Engineer: What is the target, and where does the binder sit?

Analyst: It is a DUF5659 domain-containing protein from Hymenobacter sp. PAMC 26628. A nanobody covers a set of strands bearing hydrophobic side chains, bordered by loops rich in acidic ones.

Engineer: The target sequence is: MGFTQSATALEAATIFSSFNINNILVQYTDDDSVMFEFLQAGTYFLLEVFGDGDIAYLRRQGREEPVAYDIRREDLYTTIESMYAAIVGSNVQQ

The starting nanobody is: QVQLVETGGGLVQAGGSLRLSCAASGSTSKILLFGWFRQAPGKEREFVATIIRRPDETYYADSVKGRFTISRDNGKNMVYLQMHSLKPEDTAIYYCAAIAYTSGRSPLEFSYWGQGTQVTVSS

In silico complex, binder last:
């Protein structure tokens, strides 16, 4: 059916769509979470919205160890914006 | 709470192989990634490999790349480390670890650890 926290997941999807990221993978899990995954130029990005509204952001940049963050809903736009900025910066920088 | 239990350690000759297993139990739905770490006597614990919730997102320390493979079963509760071409310098206690979402803790860290399993590689 839909998400138990569909408002937050819909908000994330809307923000991703506004940045026109072409290779984002959207996956719905058995645990009622929604995963937004993106791999560009060796950097892996994951934003996961859990069924209870919790939000995690995970990034692995190049050869670095992955890092993960607890994200507040009010920071959702800036988090996704930072994912896009990192992609654009990576493509321009070399 | 997440509990992690490693098995599969042991004594093996150089060039040999071992497979480590890690069983996760408890509140596993918010696990974001698993890792394997190791610690030799008198040294700092070092990263070996991670696997993110999906199978194709793995990362390895340079020292084990091409020799070790991290994997998961179809469920999300078993993690494996397949080790080939073992060297004496791979001798260490190997730990399974996990990052799981925790509200109010950023950056999230590997906060769940097994008790470790000893791997000893003889010359």

How should I read the results?

Analyst: Every structure and binding outcome here is a prediction from modelling, with nothing measured. Numbering runs sequentially along each chain, without an antibody scheme, and mutations are always in the binder.

Engineer: The first step is T58S/Y101F. How does it compare with the start, our working design?

Analyst: It is predicted to bind worse. In CDR3, F101 keeps the tyrosine's neighbours, target F50, D54, I55, A56 and D70, while S58 in CDR2 gains a backbone hydrogen bond to target R60. However, binder S106 loses its hydrogen bond to target D70, and binder K76 its salt bridge to target D31. The tyrosine hydroxyl may suit these acidic surroundings, but neither mutation is isolated.

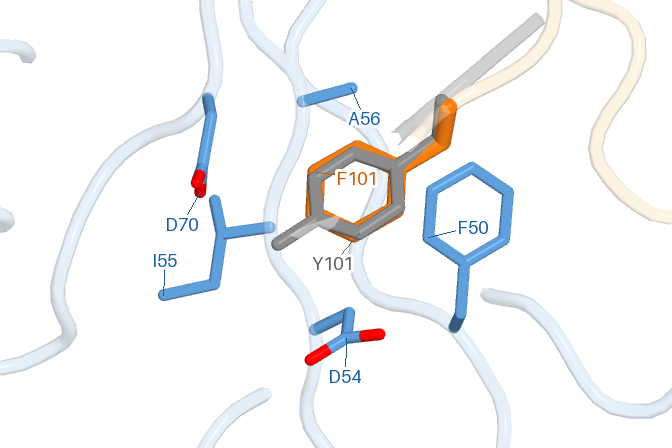
Y101F beside target F50, D54, I55, A56 and D70, with the old side chain gray, the new one orange and target residues blue. Here and below, any dashes link polar atoms that lie close in one sampled model; a bond that most other predictions lack is treated as absent in the text.

Engineer: Can L33W/I52W out-bind the working design?

Analyst: No, it is predicted to fall far short, with no reliable pose. Binder L33 in CDR1 normally rests against target L58 and P66, and I52 in CDR2 against target Y44 and L58. Two tryptophans probably overcrowd this shared hydrophobic patch.

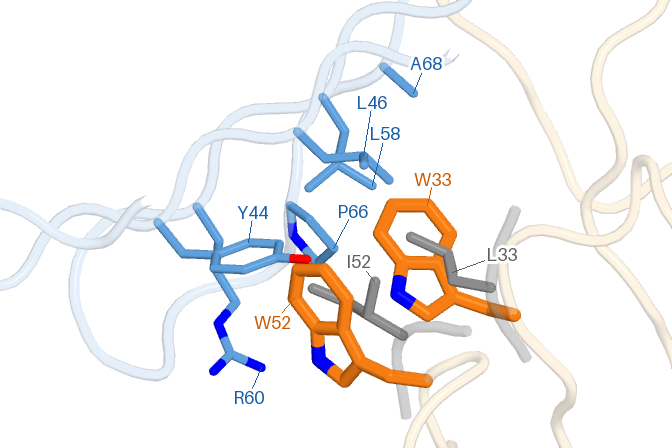
L33W/I52W with target Y44, L46, L58, R60, P66 and A68.

Engineer: Does L32K/T102Y retain less affinity?

Analyst: Yes, far less is predicted, and the binder cannot be placed with confidence. Its L32 in CDR1 lies against target A56, whereas T102 in CDR3 only grazes target D70. Putting a charge at a nonpolar contact is a plausible cost, though the larger tyrosine could also interfere.

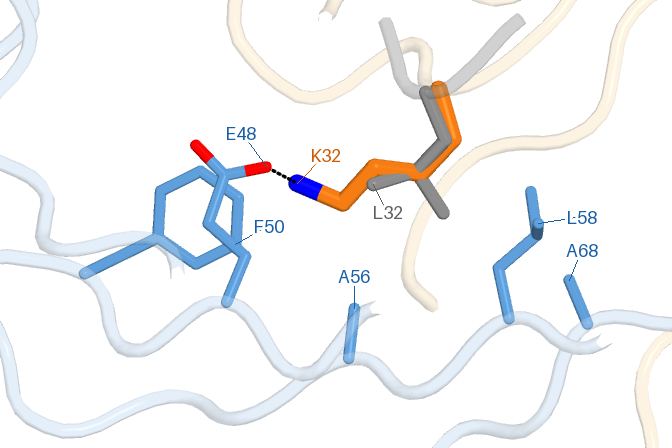
L32K with target E48, F50, A56, L58 and A68.

Engineer: Comment on whether L33Y alone favours binding.

Analyst: It strongly disfavours predicted binding, leaving no dependable pose. The space beside target L58 and P66 apparently suits leucine better than a bulky ring, which would fit the tryptophan result too.

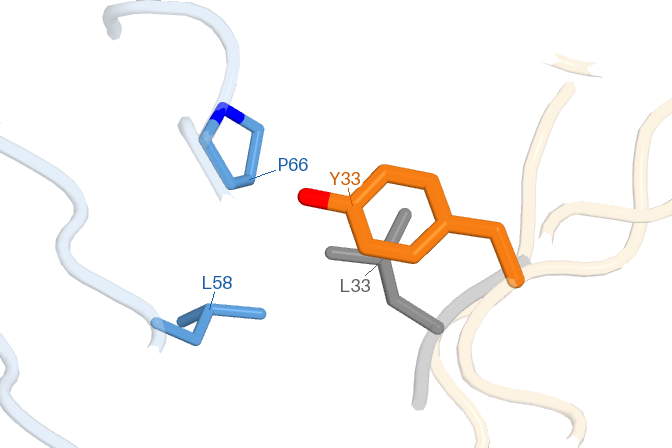
L33Y beside target L58 and P66.

Engineer: Will L32Q/Y101R let the binder engage more strongly?

Analyst: No, much less strongly in the prediction, and the pose is uncertain. The pair replaces both the leucine against target A56 and the ring spanning target F50 to D70. Polar replacements probably cover this surface poorly, but their effects cannot be separated.

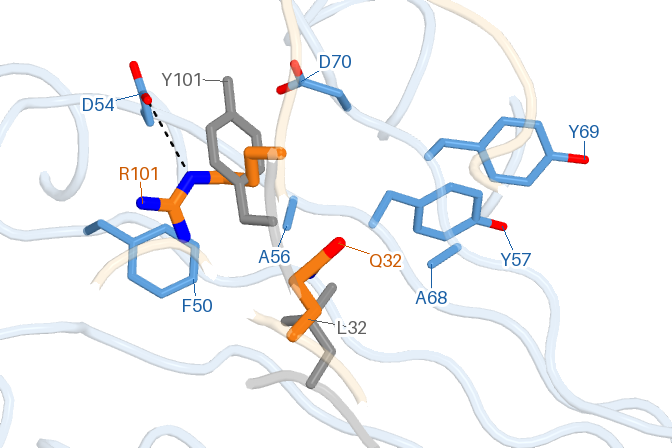
L32Q/Y101R with target F50, D54, A56, Y57, A68, Y69 and D70.

Engineer: Could R54Y weaken the interaction?

Analyst: Unlikely; it is predicted to stay similar. In CDR2, the arginine touches target M35, and the tyrosine reaches target T29 as well. Binder K76 loses its salt bridge to target D31, perhaps offsetting that. The working design keeps R54.

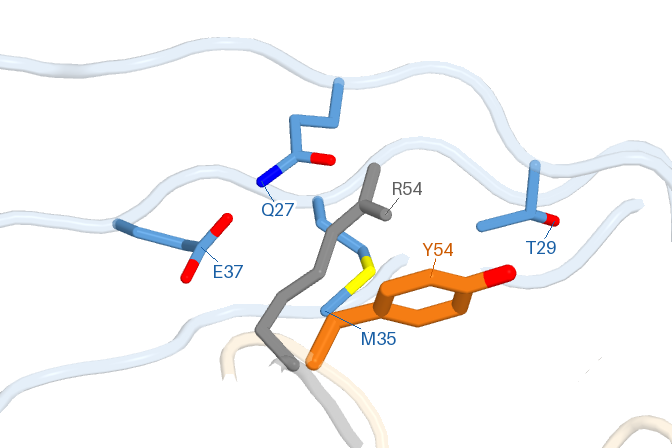
R54Y with target Q27, T29, M35 and E37.

Engineer: Following Y101R/R105N, how does binding compare?

Analyst: It is predicted to be worse. R101 forms salt bridges with target D52 and D54 but gives up contact with target I55, A56 and D70. Meanwhile binder K30 loses its bridges to those same partners, D52 and D54, so the arginine seems merely to displace it. N105, replacing a CDR3 arginine that only brushes target D70, reaches target R72 and D75 without rescuing the pair.

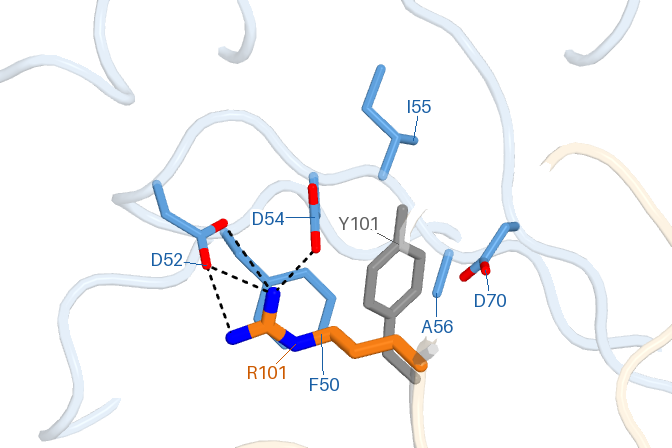
Y101R with target F50, D52, D54, I55, A56 and D70.

Engineer: Can R54N/Y101K out-bind the working design?

Analyst: No, it is predicted to fall short, and no trustworthy pose emerges. It replaces the arginine against target M35 and the ring against target F50 and A56. Lysine may be a poor substitute for that broad ring, although every replacement of binder Y101 so far comes with another mutation.

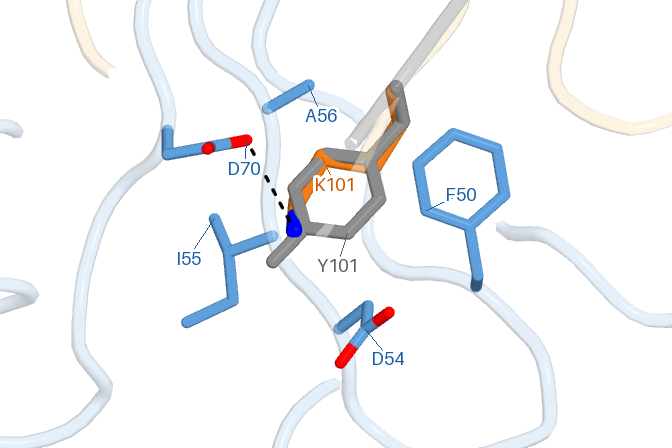
Y101K with target F50, D54, I55, A56 and D70.

Engineer: Does S29G/P55A retain less affinity?

Analyst: No, it is predicted to hold more, and becomes the working design. In CDR1, glycine only skims target D31, which serine contacts, and F50. In CDR2, alanine brushes target E37 and Y44, where proline has no steady partner. Binder R54 gains a salt bridge to target D31, but binder R53 and K76 lose bridges to target E48 and D31 respectively. These contacts hardly explain the gain; freer backbones may let the loops settle.

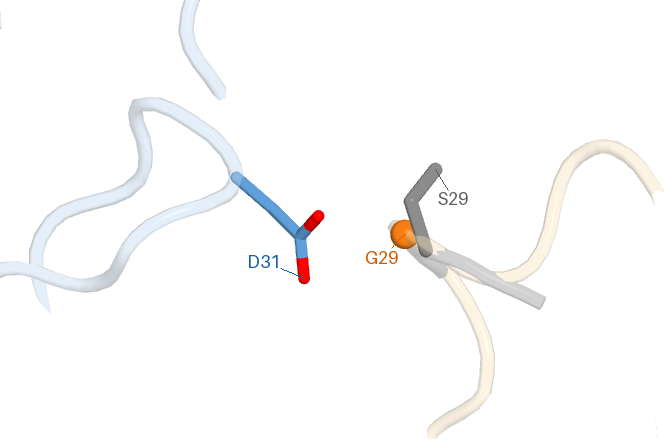
S29G beside target D31.

Engineer: Does E57D favour or disfavour binding?

Analyst: It does neither in the prediction, so E57 stays. Both acids at this CDR2 position touch target Y44 and form a salt bridge with target R60. The shorter aspartate also nestles against R60, and either length seems adequate.

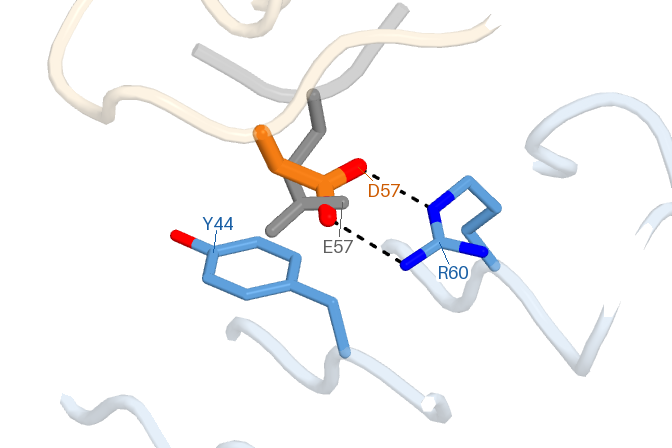
E57D beside target Y44 and R60.

Engineer: Will E57G/L108F let it engage more strongly?

Analyst: No, less strongly by prediction. Glycine gives up both target Y44 and the R60 salt bridge. In CDR3, F108 keeps leucine's backbone hydrogen bond to target A68 and contacts with A68 and Y69, adding D70, but binder S106 loses its hydrogen bonds to D70. Removing the acid and disturbing CDR3 are both plausible costs.

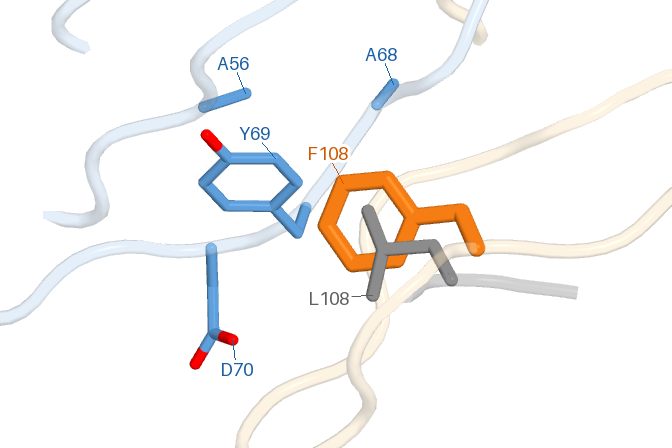
L108F with target A56, A68, Y69 and D70.

Engineer: Could R54Y weaken the interaction in the current working design?

Analyst: Unlikely; it is predicted to strengthen it, and is carried forward. Tyrosine keeps target T29 and M35, trading salt bridges with target D31 and E48 for a hydrogen bond to D31 and a backbone hydrogen bond to target Q27. Binder Y59 also gains a hydrogen bond to the backbone of target R63. The same mutation is neutral before S29G/P55A, so its value appears to depend on the surrounding loops.

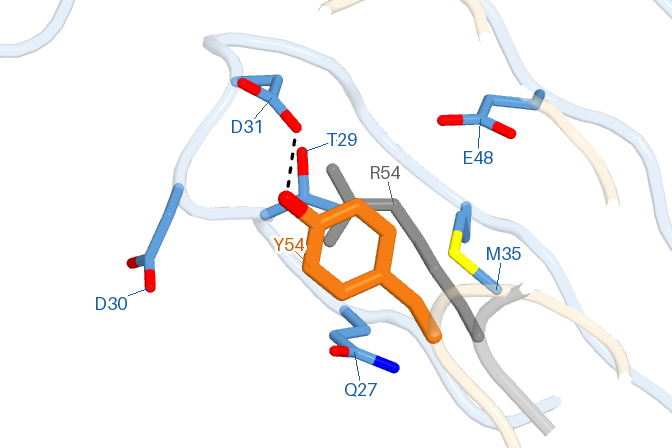
R54Y with target Q27, T29, D30, D31, M35 and E48.

Engineer: Following G29V, how does the binder compare?

Analyst: It is predicted to bind comparably, and G29 stays. Valine makes firmer contact with target D31 than glycine does, but a nonpolar group probably has little to gain beside an acid.

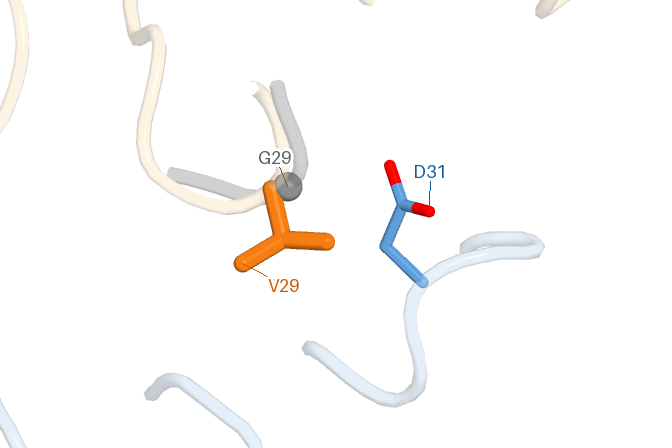
G29V beside target D31.

Engineer: Can R53N/Y59L out-bind the working design?

Analyst: No, they are predicted to tie, so neither CDR2 mutation is kept. N53 loses the salt bridge to target D31. L59 still touches target R63 and E65 but gives up R60, E64 and the hydrogen bond to R63. New contacts may compensate: binder K30 leans against target D54, and the backbone of binder T58 hydrogen-bonds to target R60.

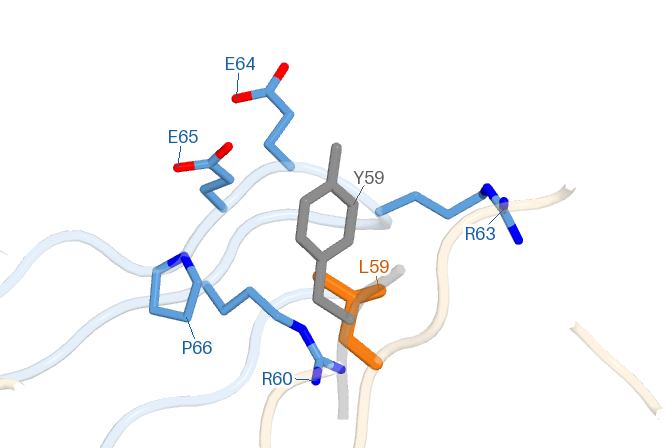
Y59L with target R60, R63, E64, E65 and P66.

Engineer: Does I52Y/L108R retain less affinity?

Analyst: Yes, it is predicted to retain less. Y52 still meets target Y44 and L58, but binder E57 loses its salt bridge to target R60, and binder Y59 its hydrogen bond to target R63. R108 keeps the backbone bond to target A68 yet loses Y69. The ring may crowd CDR2, and arginine may cover Y69 less well than leucine.

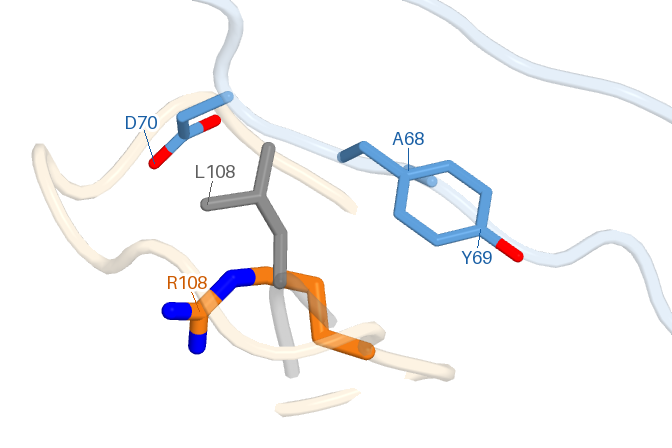
L108R with target A68, Y69 and D70.

Engineer: Comment on how K30L/Y59E affects binding.

Analyst: It strongly disfavours predicted binding. L30 in CDR1 keeps contact with target F50 but cannot form lysine's salt bridges to target D52 and D54. E59 keeps target R60 and R63 but loses E64, E65 and the backbone hydrogen bond to R63. Both mutations make the binder more negative near target acids, a likely penalty that cannot be assigned to either alone.

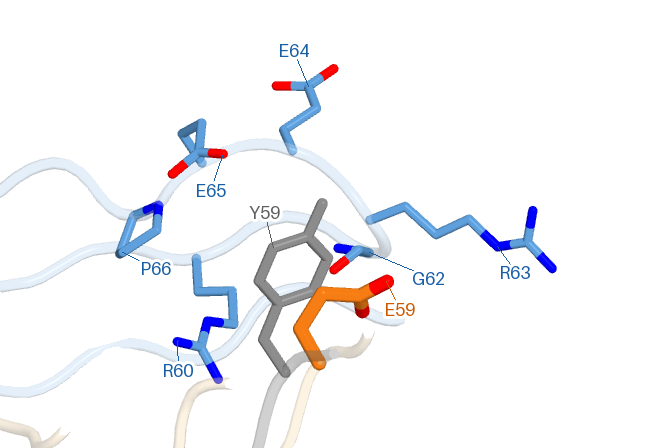
Y59E with target R60, G62, R63, E64, E65 and P66.

Engineer: Will I52P/E57D let it engage more strongly?

Analyst: Yes, more strongly in the prediction, making this the working design. P52 keeps target Y44 and L58, while D57 keeps Y44 and the R60 salt bridge and adds target L39. Binder A55 settles against target Y44, and binder T50 and Y59 reach target P66, although binder Y54 lets go of target Q27 and D31. Compact side chains may seat CDR2 more closely. E57D alone is neutral in an earlier design, which suggests the proline or the combination matters.

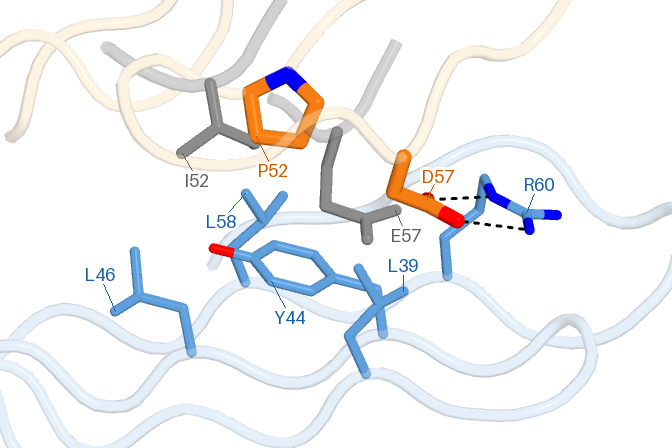
I52P/E57D with target L39, Y44, L46, L58 and R60.

Engineer: Could G29S/Y54R weaken the interaction?

Analyst: Unlikely; it is predicted to stay similar, so the working design stands. Serine regains contact with target D31. Arginine touches target T29 and M35, as tyrosine does, and adds salt bridges to target D30 and D31. Those bring no evident net gain, perhaps because water competes for the charges.

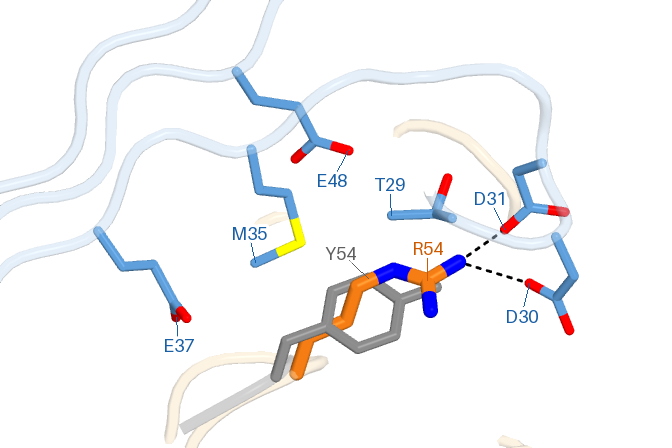
Y54R with target T29, D30, D31, M35, E37 and E48.

Engineer: Which design is best overall?

Analyst: The one carrying S29G/I52P/R54Y/P55A/E57D. It is predicted to bind far better than the start, with a confidently modelled interface.

Its sequence is: QVQLVETGGGLVQAGGSLRLSCAASGSTGKILLFGWFRQAPGKEREFVATIPRYADDTYYADSVKGRFTISRDNGKNMVYLQMHSLKPEDTAIYYCAAIAYTSGRSPLEFSYWGQGTQVTVSS

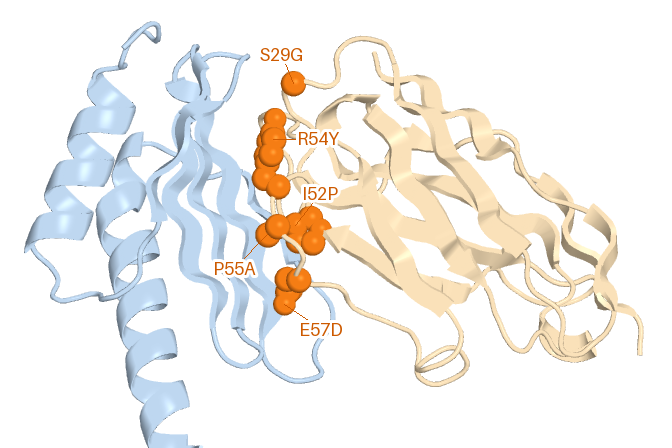
The final complex, with the target pale blue, the binder pale orange and side chains that differ from the start as orange spheres.

Engineer: What does this target want from a binder?

Analyst: The predictions favour modest hydrophobic side chains over its strands: binder L32 on target A56, L33 on target P66, and P52 on target Y44 and L58. They favour tyrosine at binder 101, spanning target F50 to D70. Alongside it, binder G104 and S106 hydrogen-bond to target D70, and binder L108 pairs its backbone with target A68 while covering Y69.

Charges appear to work best beside matching partners: binder K30 with target D52 and D54, and an acid at binder 57 with target R60. Binder 29 tolerates glycine, serine or valine, and binder 54 takes tyrosine or arginine against target T29 and M35, depending on context.

The clearest thing to avoid is a bulky ring at binder 33. With less certainty, because the mutations come in pairs, the predictions also disfavour large rings at binder 52, polar residues at 32, positive charges at 101 or 108, an acid at 59, and removing the charges at 30 and 57.